# Reshaping a nanobody interface with YopX

The starting design is a nanobody modelled against the YopX protein from Janthinobacterium, resting on it through all three CDR loops and part of the framework. All structures and outcomes here are computed predictions, with no experimental measurement behind them.

Target sequence: MTASIVAATFIASEGEYLEAVIEVGGQRLHVMDEFGGAQMAAGTQVQLELWPMPGELDDWDAIFRANPGREQGLRRLDGWRYLALGVVTQVDPVICDCGLLQLENPFTTHDARCVGAYVGVTVARLDACLA

Starting nanobody: QVQLVETGGGLVQPGGSLRLSCTASGFTVGESAMNWVRQAPGKGLEWLSGITPDDGRIYYVDSVKGRFTISRDNAKNTLYLQMNSLQPDDTAVYFCARLVKETGGYPNPEIYWGQGTQVTVSS

Structure prediction before any mutation:
């Protein structure tokens, strides 16, 4: 339920239907365009909400081993998918701080000892809409 | 009732060895994704090693490769961590962690932890 609001620069529409490339904090992100980017000039600055779509089930068991470097950020996998690397900042709900993106309940636990753990979670797609 | 109990910690000299055990009840260790993590004083959890469900693929963080060995004994429903060449910076509370795949449409694994066992490496 926590929104990830970013200041973005529209770069291009490319690739798959409704694929937009934006730049946030020097990083290029491939997102689903729900903000009208196809009608924007390259270089247009816009405030966006980023919404992480849940990943596939195929890496559910990798959440710890996916972040052995204890990193915070987003790493593009393939197509629309990202590996979100982050640190747990609270439980109930679990919030994972991945830098420019915060994930709510990418996994569940009630054990507060999980705060400070580094994890990696697959995000199937980032959807971007006007903030 | 799911329960994880870690044992085998203690005080050891640098260069020494310990074997940690995590005895599980309420679930089958071999059918779960099992992990070892640790927490040093004043620091966050550090993932060390994991073993996948069923086929038993094994992973380590680089800092413990060659020194630590994860294993499981499904007949005893127990996960192990053999720790060799221990150094003072291995001092921490060690926990086993069980990841459970949720069913019902959203792939949010649930994590279960034991109470932990203290390992202290000191001369």
């Amino acid at each position: 339920m926590t929104a990830s609001i970013v200041a973005a620069t529209f770069i291009a529409s490319e690739g798959e239907y409704l694929e937009a490339v934006i730049e946030v904090g020097g990083q290029r992100l491939h997102v689903m365009d729900e903000f009208g980017g196809a009608q924007m000039a390259a270089g247009t600055q816009v405030q966006l909400e980023l919404w992480p779509m849940p990943g596939e089930l195929d890496d559910w068991d990798a959440i710890f081993r996916a972040n052995p470097g204890r990193e915070q950020g987003l790493r593009r996998l393939d197509g629309w998918r990202y590996l979100a690397l982050g640190v747990v900042t609270q439980v109930d709900p679990v919030i994972c701080d991945c830098g420019l993106l915060q994930l709510e309940n990418p996994f569940t636990t009630h054990d507060a000892r999980c705060v400070g753990a580094y994890v990696g979670v697959t995000v199937a797609r980032l959807d971007a809409c006007l903030a | 009732q799911v329960q994880l109990v870690e044992t085998g910690g203690g005080l050891v000299q640098p260069g020494g060895s310990l074997r940690l055990s995590c005895t599980a009840s309420g679930f089958t260790v071999g059918e779960s994704a099992m992990n070892w993590v640790r927490q040093a004083p004043g620091k966050g959890l550090e993932w060390l090693s994991g073993i996948t469900p069923d086929d038993g693929r094994i992973y380590y963080v680089d800092s413990v490769k060659g020194r630590f060995t994860i294993s499981r004994d499904n007949a005893k429903n127990t996960l192990y961590l053999q720790m060799n060449s221990l150094q003072p910076d291995d001092t921490a509370v060690y926990f086993c962690a069980r990841l459970v795949k949720e069913t019902g449409g959203y792939p949010n694994p649930e994590i279960y932890w034991g109470q932990g066992t203290q390992v202290t490496v000191s001369s």

Numbering runs sequentially along each chain. The binder's L99 sits against target W60, D61, I63 and F64, while binder P109 and I111 form backbone hydrogen bonds with target T108. The framework adds hydrogen bonds to target R70 and R113. Each mutant is made from the best design so far, called the parent.

## N to W at position 35, Y to W at position 59

Problem: Binder N35 in CDR1 grazes target F64, and binder Y59 in CDR2 rests on target R65. What happens with tryptophan at both?

Solution: The mutant greatly underperforms the parent in silico. No reliable pose emerges, so contacts cannot explain the result, though either bulky ring might crowd the interface.

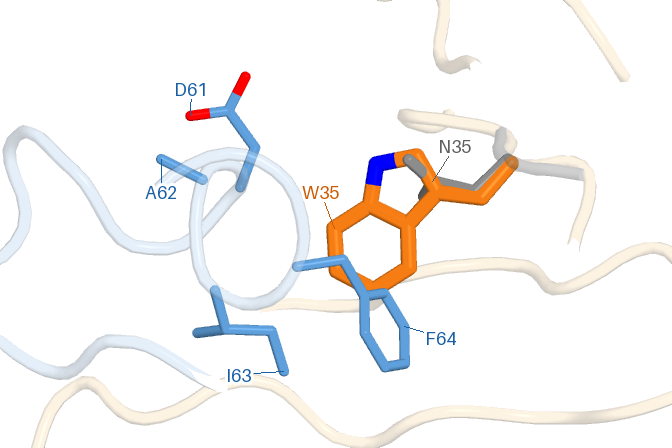
N to W at position 35, overlaid on the parent's pose, with the old side chain gray, the new one orange and target D61, A62, I63 and F64 blue. Throughout, dashed lines are the polar contacts of just the one model drawn; the description keeps to bonds found in a majority of the models.

## L to I at position 99, E to R at position 102

Problem: In CDR3, L99 meets target W60, D61, I63 and F64, while binder E102 skims target T108. How do isoleucine and arginine compare?

Solution: This mutant outperforms the parent in silico, and both substitutions carry forward. I99 keeps the same partners, and R102 makes no lasting target contact. Isoleucine's branching may fit better, but the charge reversal could also contribute.

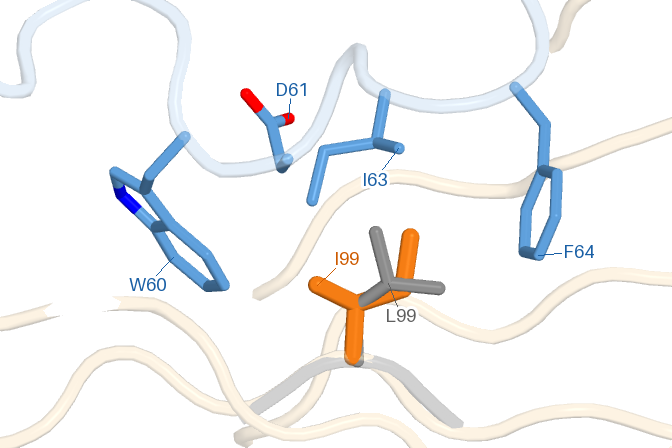
L to I at position 99, beside target W60, D61, I63 and F64.

## Y to L at position 106

Problem: Y106 in CDR3 lies against target P54 and hydrogen-bonds to its backbone. What does leucine do here?

Solution: The mutant roughly matches the parent in silico and is not kept. L106 only brushes target L57, suggesting that the tyrosine's hydrogen bond is dispensable.

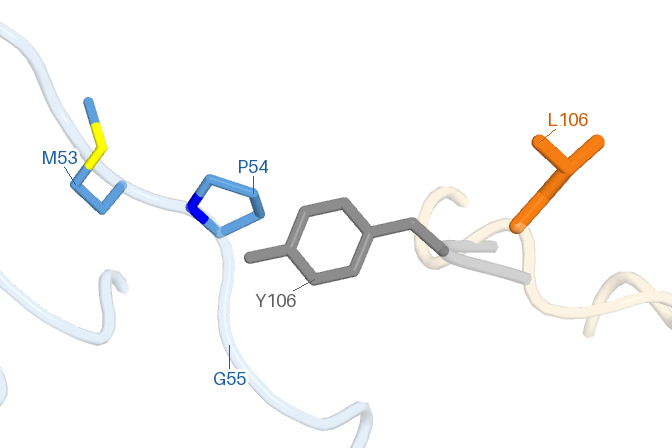
Y to L at position 106, with target M53, P54 and G55.

## T to G at position 52

Problem: T52 in CDR2 lightly touches target D61 and R65. What follows from removing its side chain?

Solution: In silico the mutant underperforms, so the parent stays. G52 retains only a faint contact with target D61. Glycine may loosen a loop that a small side chain supports.

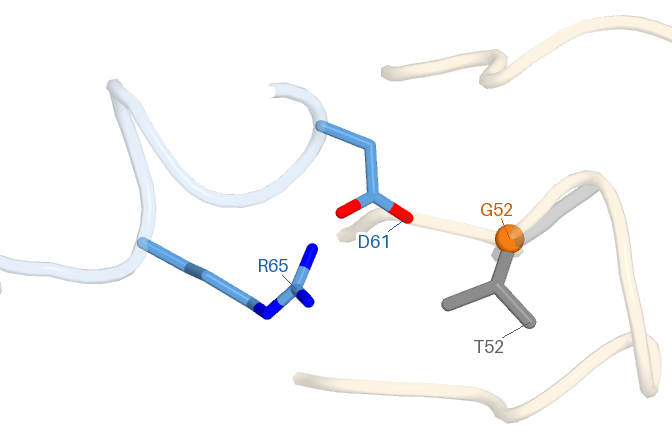
T to G at position 52, near target D61 and R65.

## A to S at position 33, K to R at position 101, Y to G at position 106

Problem: A33 in CDR1 contacts target W60 and D61. In CDR3, K101 leans on target W60, and Y106 hydrogen-bonds to target P54. How do serine, arginine and glycine fare together?

Solution: They underperform the parent in silico and are dropped. S33 and R101 keep those partners, with R101 adding a hydrogen bond to the backbone of target L57, while G106 loses steady contact. A floppier CDR3 is plausible, but no substitution is isolated.

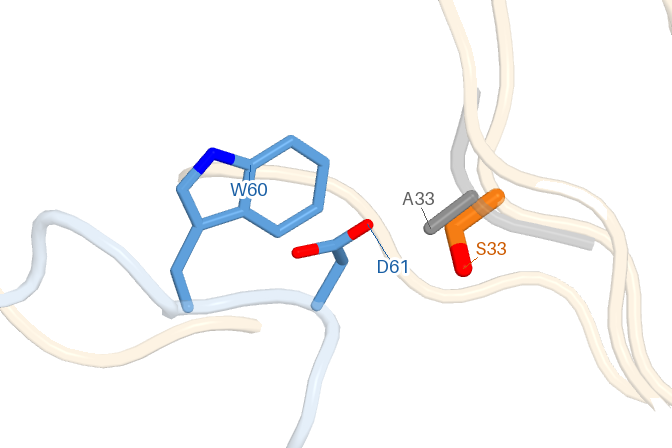
A to S at position 33, beside target W60 and D61.

## I to Y at position 99

Problem: Binder I99 nestles against target W60, D61, I63 and F64. How does an aromatic ring fare there?

Solution: Tyrosine underperforms in silico, and isoleucine stays. Y99 loses target I63 and F64, and binder P53 comes off target W60. The ring is probably too large to settle into this patch.

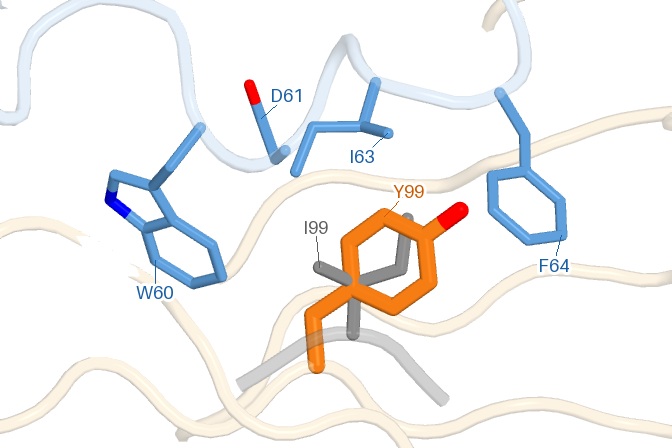
I to Y at position 99, with target W60, D61, I63 and F64.

## K to V at position 101

Problem: Binder K101 lies against target W60. What changes with a short, branched hydrophobic residue?

Solution: The mutant underperforms in silico and is set aside. V101 contacts target L57 and W60, but binder A33, P53 and I99 all lose their packing against that tryptophan. Valine seems to disturb the wider fit around it.

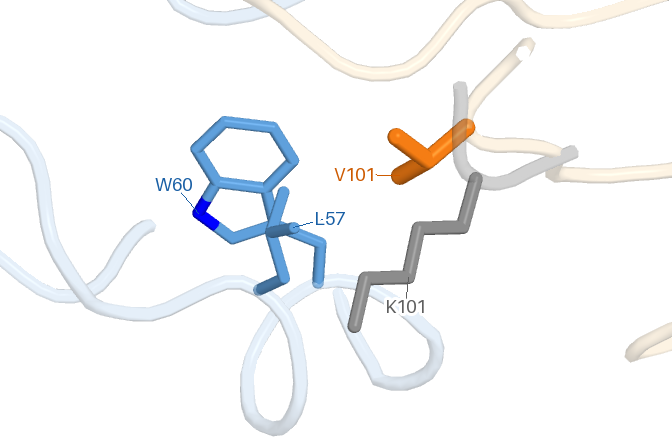
K to V at position 101, near target L57 and W60.

## A to G at position 33

Problem: Binder A33 sits on target W60 and D61. What is the effect of deleting its methyl group?

Solution: The glycine mutant outperforms the parent in silico and replaces it. G33 only grazes those residues, and binder P107 loses target L57. The contacts do not explain the gain, though extra room may let neighbouring residues settle.

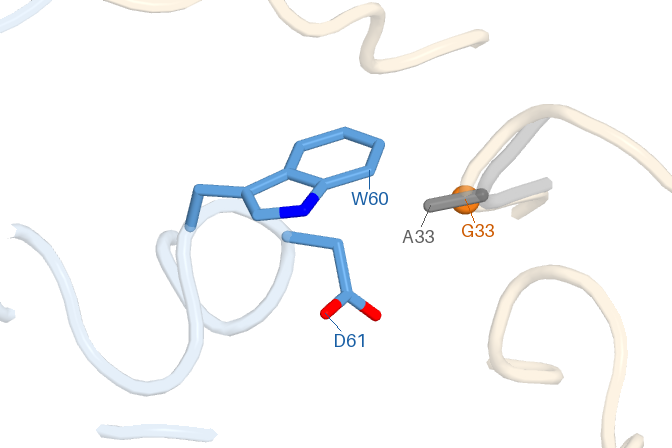
A to G at position 33, beside target W60 and D61.

## Y to D at position 59, I to T at position 99

Problem: Binder Y59 rests on target R65, and binder I99 on target W60, D61, I63 and F64. What do smaller, more polar residues bring?

Solution: The pair underperforms by a wide margin in silico, leaving the parent in place. No dependable pose is found. Aspartate could in principle pair with arginine, but lost nonpolar surface at either position may matter more.

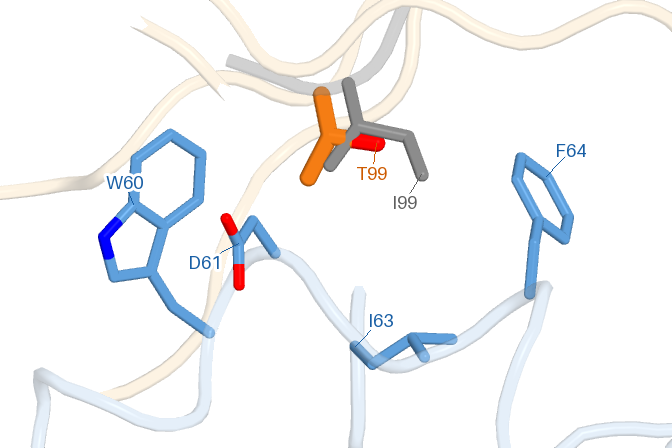
I to T at position 99, with target W60, D61, I63 and F64.

## N to L at position 35, K to L at position 101

Problem: Binder N35 skims target F64, and binder K101 contacts target W60. What if both become leucine?

Solution: In silico this mutant heavily underperforms and is discarded. L35 packs against target F64 and L101 against target W60. However, binder L45 loses its backbone hydrogen bond to target R70, and binder P53 and I99 come off target D61. Either leucine may shift how the nanobody sits.

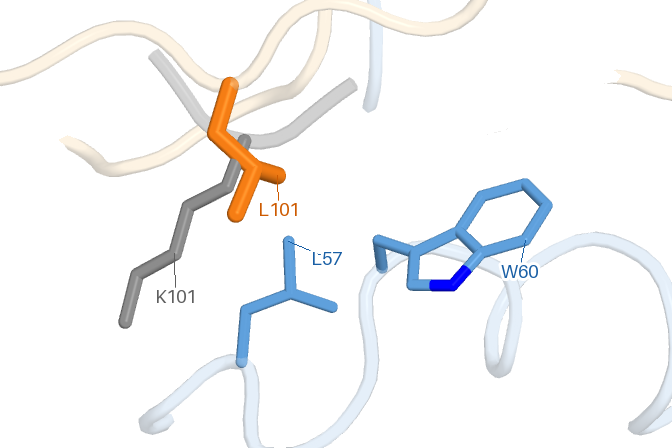
K to L at position 101, near target L57 and W60.

## T to S at position 52, V to T at position 100, P to L at position 109

Problem: Binder T52 grazes target D61 and R65, and V100 in CDR3 grazes target W60. P109, also in CDR3, contacts target L57, I63 and F107 and bonds to the backbone of target T108. How does the triple substitution fare?

Solution: It outperforms the parent in silico, and all three substitutions are kept. S52 and T100 make only light contact. L109 packs against target W60 and I63, keeping the backbone bond to T108 and adding another. Binder P107 gains target N105 and F107, while binder N108 loses target N105 and P106. Replacing proline frees a backbone NH, which may help, though the credit cannot be divided.

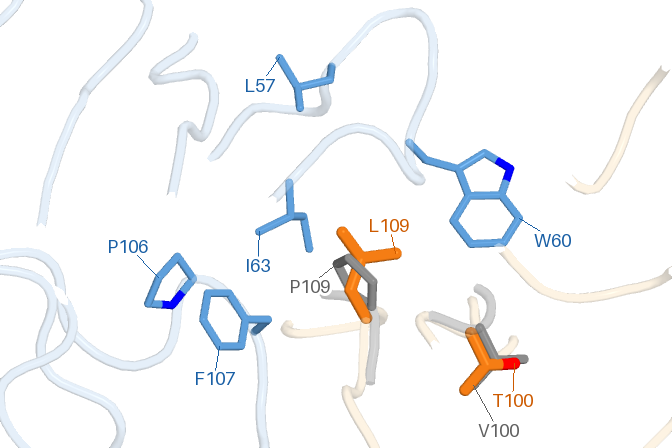
P to L at position 109 and V to T at position 100, with target L57, W60, I63, P106 and F107.

## S to L at position 52, I to L at position 99

Problem: Binder S52 brushes target D61, and binder I99 meets target W60, D61, I63 and F64. What does leucine do at these two sites?

Solution: The mutant greatly underperforms in silico, so the parent stands. L52 presses on target D61, L99 loses target I63, and a salt bridge between binder K101 and target E56 disappears. Crowding at 52 and a poorer fit at 99 are both possible.

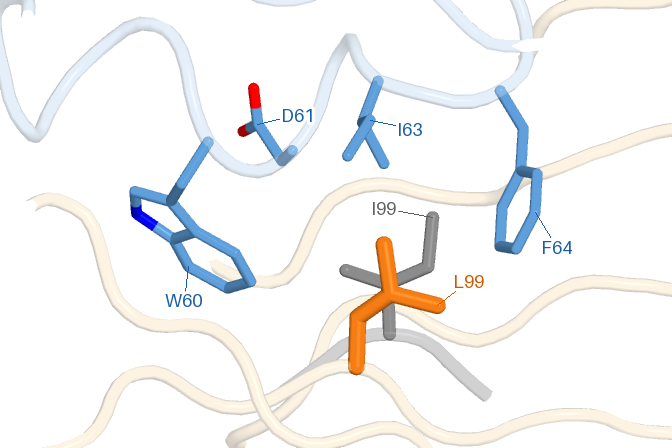
I to L at position 99, beside target W60, D61, I63 and F64.

## I to L at position 51, Y to G at position 106

Problem: I51 in CDR2 has no consistent target contact, while binder Y106 rests on target P54. What comes of leucine and glycine here?

Solution: Together they underperform in silico and are not retained. Neither holds a target contact. Binder W47 gains target P68, but binder K101 loses its salt bridge and binder P107 leaves target N105 and F107. Glycine may again slacken CDR3, although it is not tested alone.

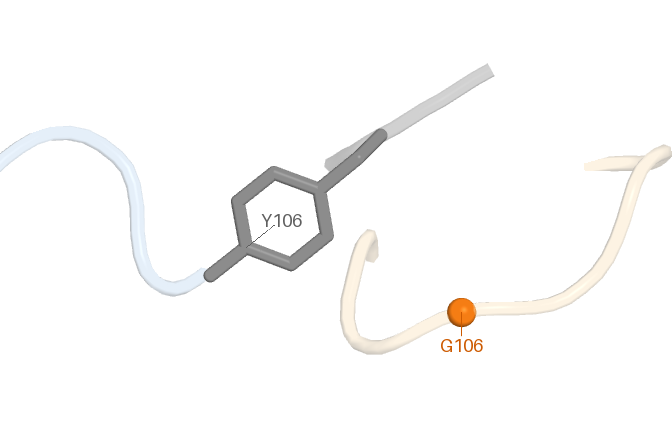
Y to G at position 106, with the parent overlaid on the mutant's pose and no target residue near enough to draw.

## E to R at position 31, N to Y at position 35, I to F at position 111

Problem: In CDR1, E31 skims target W60 and N35 now packs against target F64. I111 in CDR3 contacts target I63, F64 and F107, with backbone bonds to target T108 and T109. How do three larger residues fare?

Solution: The mutant underperforms severely in silico and is dropped. Without a trustworthy pose the cause is uncertain, but two new rings near target F64 may compete for space.

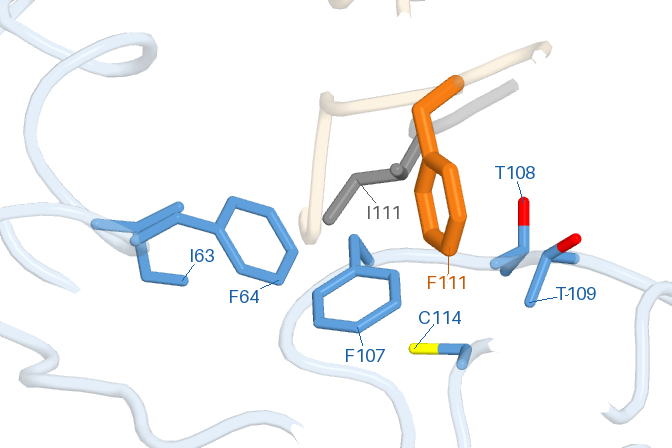
I to F at position 111, with target I63, F64, F107, T108, T109 and C114.

## S to M at position 52

Problem: Binder S52 just reaches target D61. What does a long, flexible side chain do?

Solution: Methionine greatly underperforms serine in silico, and the parent stays. M52 only grazes target D59, D61 and R65. Despite some new contacts elsewhere, binder N35, L45 and P53 lose target F64, G116 and D61, respectively. Bulk here probably nudges the binder out of position.

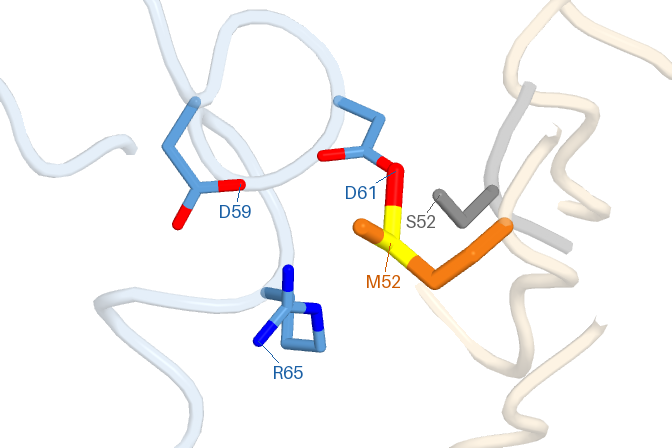
S to M at position 52, near target D59, D61 and R65.

## The final design and what the target wants

The best design combines A to G at position 33, T to S at 52, L to I at 99, V to T at 100, E to R at 102 and P to L at 109. It far outperforms the starting design in silico, and its interface is predicted with confidence.

Final nanobody: QVQLVETGGGLVQPGGSLRLSCTASGFTVGESGMNWVRQAPGKGLEWLSGISPDDGRIYYVDSVKGRFTISRDNAKNTLYLQMNSLQPDDTAVYFCARITKRTGGYPNLEIYWGQGTQVTVSS

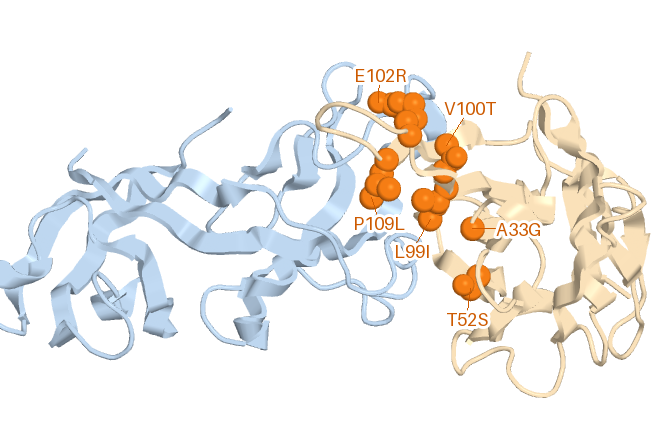
The final complex, with the target pale blue, the binder pale orange and side chains that differ from the start as orange spheres.

The predictions favor aliphatic side chains against the hydrophobic surface of target W60, I63, F64 and F107, supplied by binder I99, L109 and I111. The latter two also bond to target T108 through their backbones. At the acidic edge, binder K101 and R57 form modelled salt bridges with target E56 and D59, respectively, while framework L45, W47 and W113 extend the packing.

They also favor small binder residues near target W60 and D61: glycine at 33, and serine or threonine at 52. Binder position 106 accepts tyrosine or leucine.

Single substitutions argue against glycine or methionine at 52, tyrosine at 99 and valine at 101. Larger hydrophobic residues at 35 and glycine at 106 also look unfavorable, though that evidence comes only from combined substitutions.